# Side-chain swaps in a minibinder against an HK97 gp10 family phage protein

The surface that this binder covers on its target, an HK97 gp10 family phage protein from Bacillota, combines strands and helices. The target's N-terminal strand and a central strand offer backbone hydrogen bonds, while its helices present largely hydrophobic patches. The 83-residue starting minibinder paired a strand of its own with each of those target strands and laid its first helix across the helical surface.

Target sequence: MKVNVKVTLNHDALKQLEQIQQQAIEMTGEAVKTDIVTSQVVPKQIGELERSGHVVVDKGKIKLVYDTPYARRLYWHPEYNFRTDKNPNARGKWMEPYYAGEKKKFVQQTFAQFVKQLSKGMIK

Starting binder: GPPEIEIDFGGDKEDSEAKIAYQAIQRALRDSDNFNKKQARLAKRLKKSDGDIELAKEILREGAKMAKKYPFGSVTVTITITN

This is the structural model for those sequences.
Amino acid sequence: MKVNVKVTLNHDALKQLEQIQQQAIEMTGEAVKTDIVTSQVVPKQIGELERSGHVVVDKGKIKLVYDTPYARRLYWHPEYNFRTDKNPNARGKWMEPYYAGEKKKFVQQTFAQFVKQLSKGMIK
Amino acid sequence: GPPEIEIDFGGDKEDSEAKIAYQAIQRALRDSDNFNKKQARLAKRLKKSDGDIELAKEILREGAKMAKKYPFGSVTVTITITN
């Protein structure tokens, strides 16, 4: 008489857990991009710079990128006189509040909330 | 290059809500990977031992611990008895 025992984890649950993290990161990146748009802080004439904002996600990290030919110059020169007829709060360094300023907690809380909603008690 | 920011929730120095949530997921993934590796090693030993009952008990005990710790899905237990 031979006894063979095999114990395996639920593969679908593991896949879901990985997807929750990826989804929460993506959703947080999009929430930051949306908050930037609604804050009307991106220098704007026809909106090309603001529309160029996109999220890139890499294992626990969010990158938010603005990639027009002139985006670097406008971002790193907050001393410029930006037009305010389209976006009244137009400024340089429009992403800085999110990684090093008053909106850092908003980003942190948003991510934690998305994890909580997506996990629905799968992890403690 | 174009202006970008990078936000790394696992890299916060303080235990922010984001870091705690990130680490909970990372801990569950690491524990799952370690469990799978240990189960594979024990399964090989069980096969080499021609069904050593103490190895079978250890396999089941480790499965029960994992299922209790993480309710995100059942473990699948397959028991085969051959005469």

All structures and effects on binding described here were computed by a model, and none was measured at the bench. Each round applied one or more swaps to the running best and was judged against it.

## Round 1: F9K

With F9K, predicted affinity was far lower, and the starting design remained the running best. The binder's Phe9, in the loop after its first strand, had nestled against target Ile62, Val107 and Phe111. With lysine there, the model could not place the binder reliably. This hydrophobic patch probably accommodates a charged group poorly.

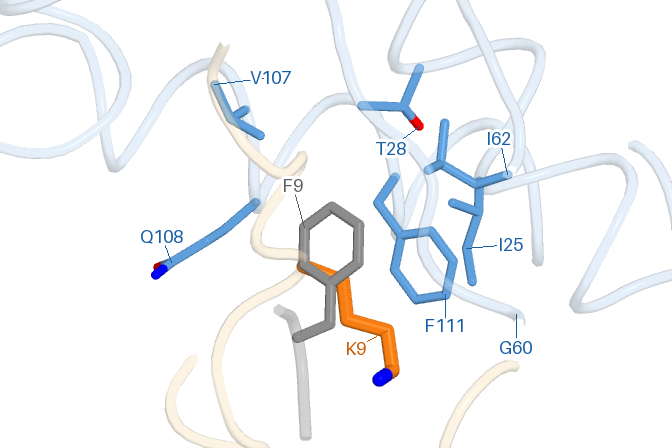
F9K, with the old side chain in gray, the new one in orange and target residues, including Ile62, Val107 and Phe111, in blue. The close-ups each come from a single predicted structure, whose polar contacts are dashed; the text goes by what most predictions agree on, which may be fewer bonds.

## Round 2: I5L+N36E

Computed binding went up with I5L+N36E, which became the running best. In the binder's first strand, Leu5 kept isoleucine's backbone hydrogen bond to target Leu64 and its contacts with Met95 and Tyr99. In the first helix, Asn36 had only grazed the target, whereas Glu36 leaned on target Leu9 and hydrogen-bonded to His11. Glutamate's longer reach may have helped, but neither swap was tested alone.

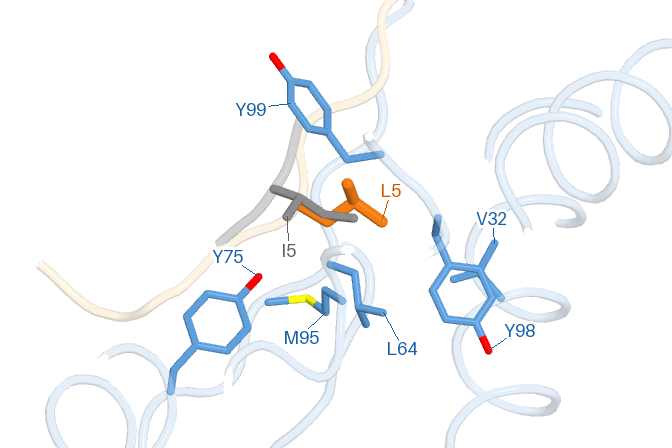
I5L among target Leu64, Met95 and Tyr99.

## Round 3: D50P

D50P left predicted affinity about the same and was not kept. The binder's loop residue Asp50 had formed a salt bridge with target Lys2. Proline still touched Lys2 and gained a backbone hydrogen bond with target Val3, so the loss and gain may have balanced.

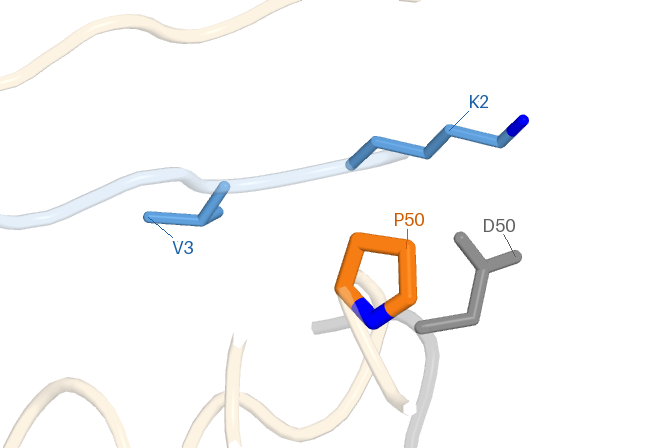
D50P beside target Lys2 and Val3.

## Round 4: G73L

The modelled interface improved with G73L, and the swap was carried forward. Gly73, in the loop before the binder's second strand, had offered only a backbone hydrogen bond to target Asn10. Leucine also bonded to Asn10 and reached target Leu9 and Leu14, probably covering hydrophobic surface that glycine could not.

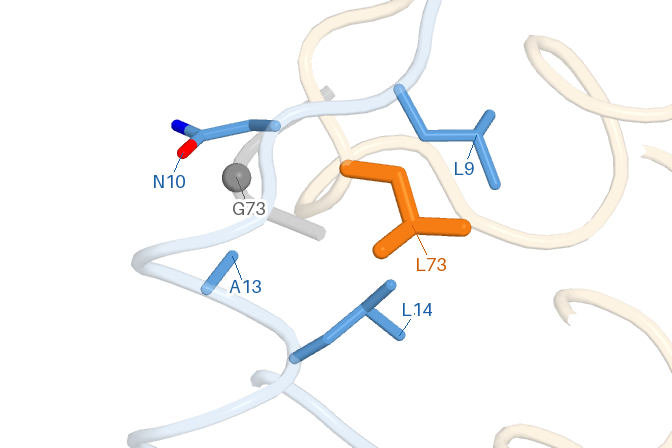
G73L near target Leu9, Asn10 and Leu14, with the old binder laid onto the new pose.

## Round 5: I7F+F9N

I7F+F9N was predicted to destabilize the complex and was dropped. In the binder's first strand, Phe7 reached further than isoleucine, adding neighbours such as target Thr28, Val32 and Leu64. Binder Asn9, however, lost phenylalanine's hold on target Ile62 and Val107 and scarcely reached Phe111. As in round 1, a polar residue at position 9 is a plausible cause, though the bulkier Phe7 may have contributed.

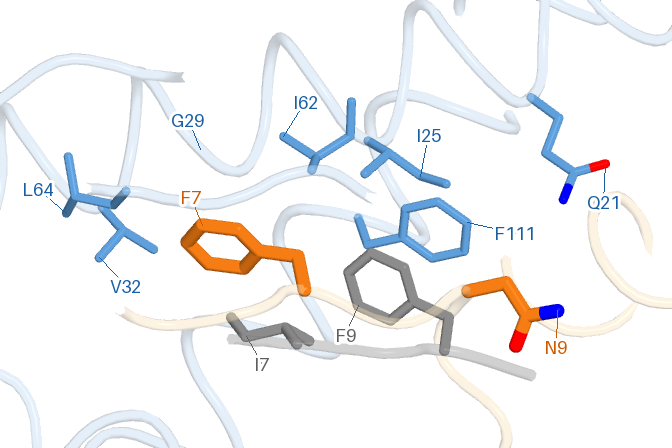
I7F+F9N with target Ile25, Val32, Ile62, Leu64 and Phe111.

## Round 6: A28P

A28P made the design more likely to bind, by the model, and joined the running best. In the binder's first helix, Ala28 had hardly reached target Leu17, while proline rested against it. Nearby, binder Ile25 picked up target Ile20 and binder Leu29 picked up target Leu14, although binder Leu73 lost target Leu9. Proline usually disrupts helices, but here it may have settled this one into a closer fit.

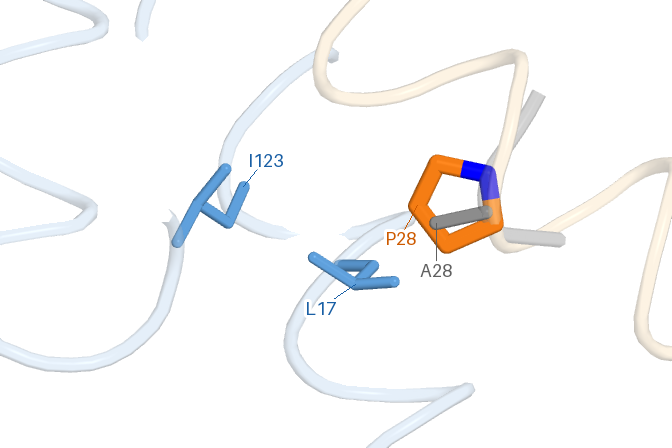
A28P next to target Leu17 and Ile123.

## Round 7: D50P

Tried on the updated running best, D50P again made little difference to computed binding and was set aside. The binder's loop made the same trade as before, exchanging its salt bridge to target Lys2 for side-chain contact and a backbone bond to Val3.

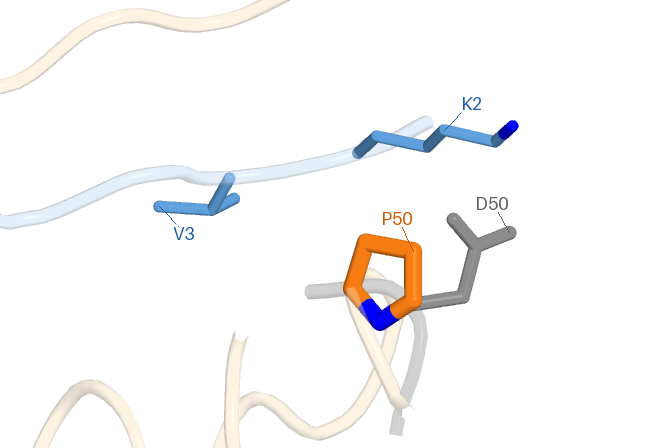
D50P with target Lys2 and Val3.

## Round 8: P2Y

Predicted affinity held roughly level with P2Y, so proline stayed. Near the binder's N-terminus, Pro2 had touched target Val65 and Asp67, and tyrosine touched only Asp67. The aromatic ring apparently found no pocket to fill.

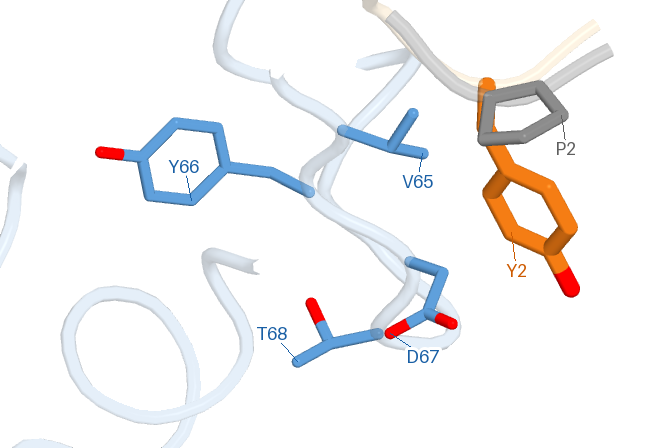
P2Y alongside target Val65, Tyr66 and Asp67.

## Round 9: E6D

E6D had no clear effect on computed binding and was not adopted. Glu6, in the binder's first strand, had lain against target Lys61 and Lys63, forming a salt bridge with Lys61. The shorter aspartate kept only the Lys63 contact, suggesting that the bridge contributed little.

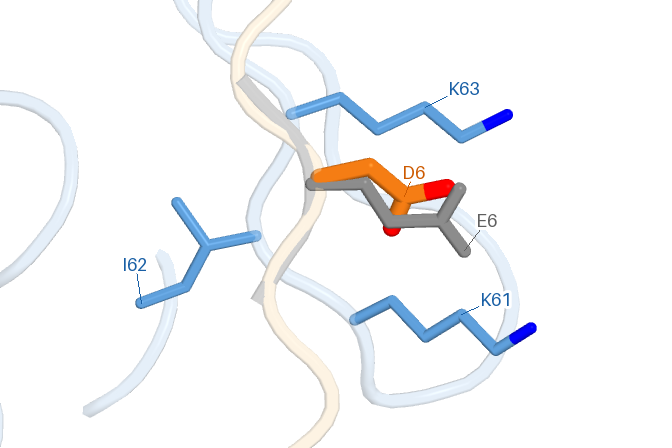
E6D facing target Lys61, Ile62 and Lys63.

## Round 10: A18L+M66W

The modelled interface deteriorated with A18L+M66W, and both swaps were discarded. In the binder's first helix, Leu18 kept alanine's contact with target Gln108 and added Phe111. In its second helix, Trp66 met target Leu9 as methionine had. Elsewhere, binder Phe9 lost target Val107, and binder Leu73 lost its backbone bond to target Asn10. Either larger side chain could have displaced its neighbours.

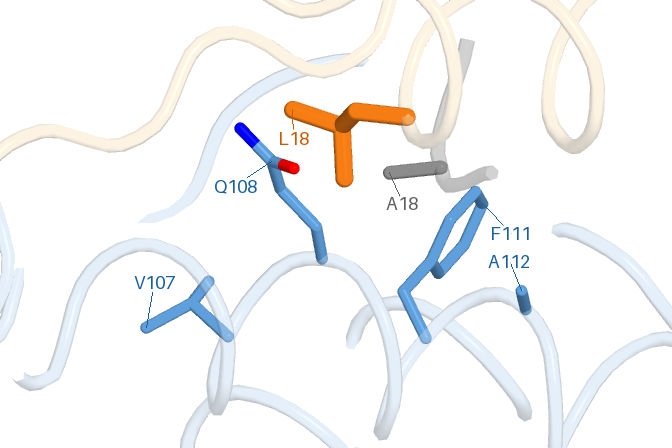
A18L near target Val107, Gln108 and Phe111.

## Round 11: A18V

Computed binding went down sharply with A18V, so alanine remained. Like leucine, binder Val18 touched target Gln108 and Phe111 while binder Phe9 lost target Val107. These contacts do not explain the steeper fall. The site may suit a small residue, and valine, which branches close to the backbone, may fit the helix especially badly.

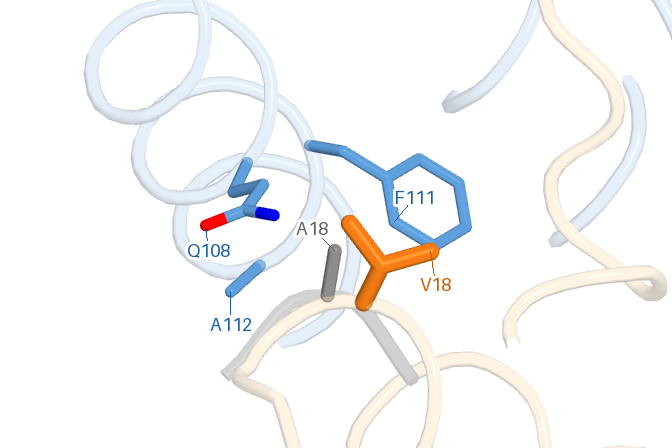
A18V against target Gln108, Phe111 and Ala112.

## Round 12: Y22L+F72P

Y22L+F72P lowered predicted affinity and was rejected. In the binder's first helix, Leu22 still met target Gln21 and Phe111 but lacked tyrosine's hydrogen bond to Gln21. The binder's loop residue Phe72 had covered target Leu17 and Met122, whereas proline merely brushed Asn10 and Ala13. Losing either aromatic ring could account for the decline.

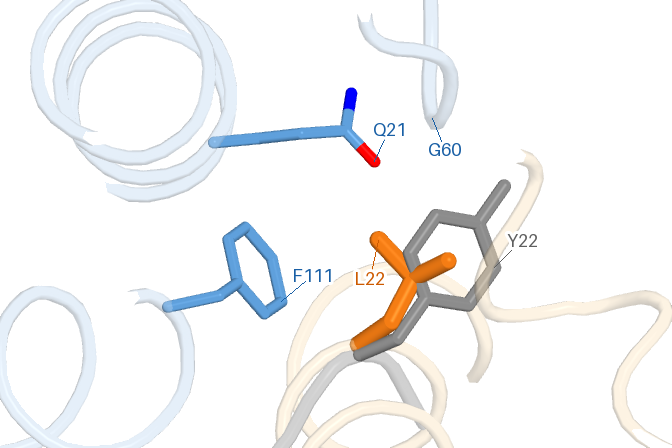
Y22L with target Gln21, Gly60 and Phe111.

## Round 13: T82M

With T82M, the design was about as likely to bind, by the model, and the running best stood. At the end of the binder's second strand, methionine preserved the backbone bond to target Lys2 and added side-chain contact with Lys2 and Val3, to no evident benefit.

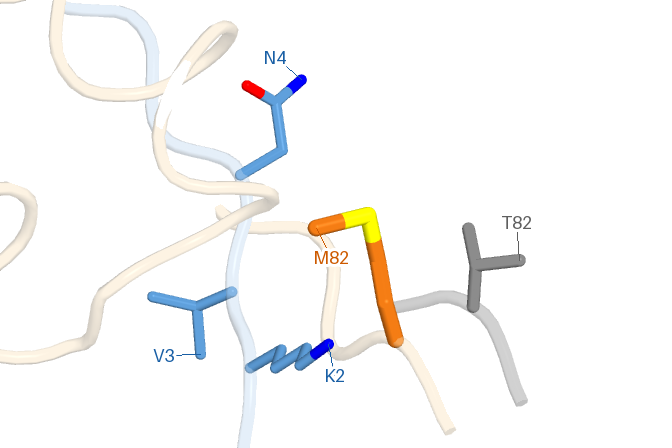
T82M beside target Lys2, Val3 and Asn4.

## Round 14: T76N

T76N left computed binding essentially unchanged and was not retained. Threonine and asparagine made the same backbone bond from the binder's second strand to target Thr8. Such pairing uses main-chain atoms, which may explain the tolerance.

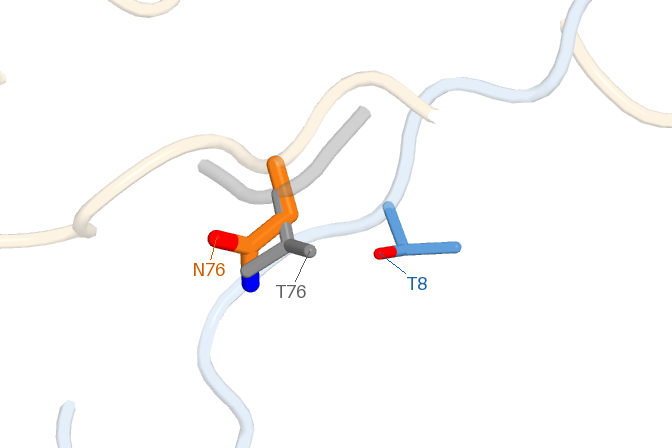
T76N opposite target Thr8.

## Round 15: K13G+S74N

K13G+S74N was predicted to stabilize the complex and became the running best. Both positions lie in binder loops. Neither lysine nor glycine at 13 engaged the target consistently, and Asn74, like serine, only skimmed target Thr8 and Asn10.

The local contacts therefore do not explain the gain. Further away, binder Ser32, Gln39 and Ala43 newly met target Leu9, Val7 and Val5, respectively, while binder Leu60 lost Val5. One or both swaps may have indirectly shifted the first helix toward the target's N-terminal strand.

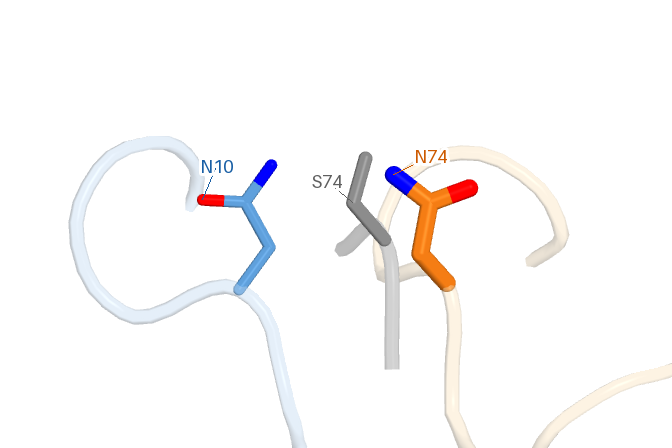
S74N near target Asn10.

## Round 16: P28V

Predicted affinity was lower with P28V, so proline was kept. Binder Val28 still touched target Leu17, but contacts shifted along the helix: binder Ala21, Leu29 and Ser32 lost target Phe111, Leu14 and Leu9, respectively, despite gains elsewhere. Since proline outdid both alanine and valine, its effect on helix shape may matter more than touching Leu17.

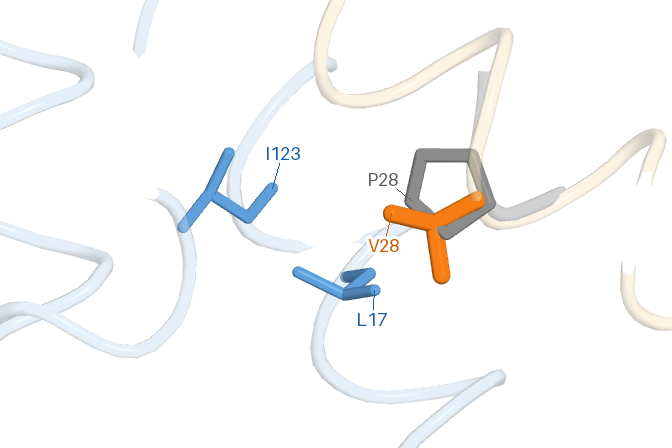
P28V by target Leu17 and Ile123.

## Round 17: Q26N+T82V

By the model, Q26N+T82V was less likely to bind, and it went no further. In the binder's first helix, Gln26 had hydrogen-bonded to target Gln21. The shorter asparagine hardly reached that residue, and binder Tyr22 lost its bond to it too. Binder Val82 kept the backbone pairing with target Lys2 and added side-chain contact. The losses at Gln21 seem the likelier cause, although the swaps were not separated.

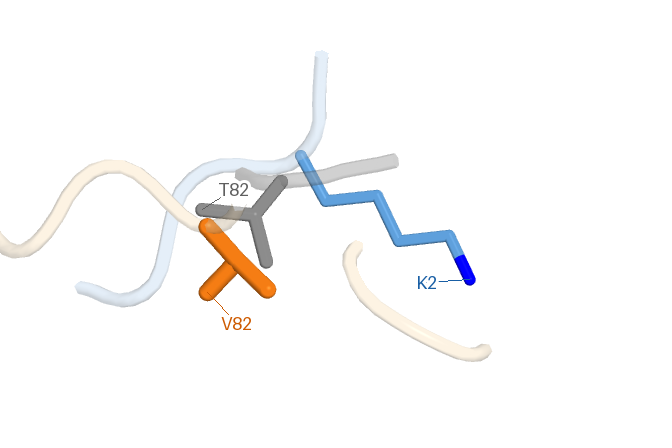
T82V next to target Lys2.

## Round 18: E6L

The modelled interface was about as good with E6L, which was not carried forward. Binder Leu6 lay against target Lys61 but gave up the salt bridge and the contact with Lys63. Together with E6D, this suggests that position 6 depends little on charge pairing.

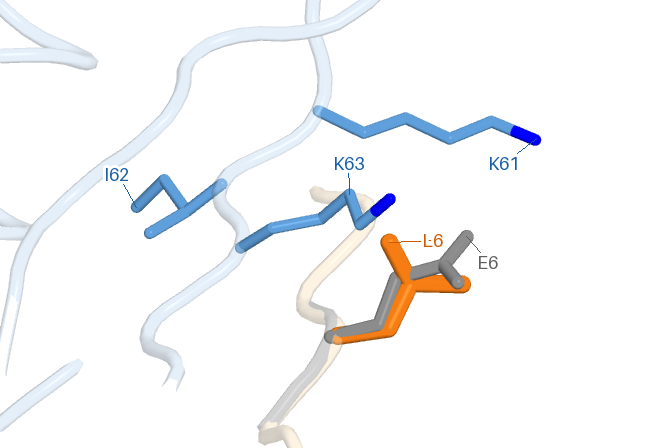
E6L across from target Lys61, Ile62 and Lys63.

## The overall best design

The design from round 15 was the best of the series, with far higher predicted affinity than the start and a confidently modelled interface. It carried I5L+K13G+A28P+N36E+G73L+S74N.

Final binder: GPPELEIDFGGDGEDSEAKIAYQAIQRPLRDSDNFEKKQARLAKRLKKSDGDIELAKEILREGAKMAKKYPFLNVTVTITITN

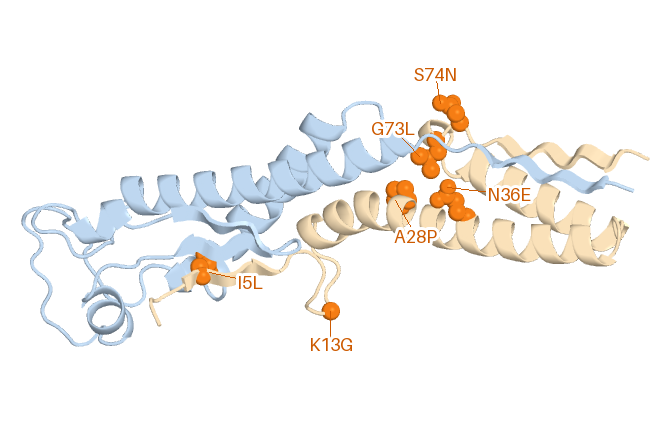
The final complex, with the target in pale blue, the binder in pale orange and side chains that differ from the start as orange spheres.

## What this target wants from a binder

The predictions favored backbone pairing along both target strands, supported by hydrophobic side chains. Binder Phe9 occupied the patch formed by target Ile62, Val107 and Phe111, and binder Leu73 covered target Leu9 and Leu14. In the binder's first helix, they favored a small alanine at 18 and proline at 28.

Evidence from paired swaps was less specific. It supported binder Leu5 with Glu36 and Gly13 with Asn74, along with keeping aromatic Phe72 and the hydrogen bonds from Tyr22 and Gln26 to target Gln21.

Binder positions 2, 6, 50, 76 and 82 tolerated the single swaps tried, without predicted gain. The changes to avoid, by the model, were a charged or polar residue at 9, a larger residue at 18 (especially valine), and valine in place of proline at 28.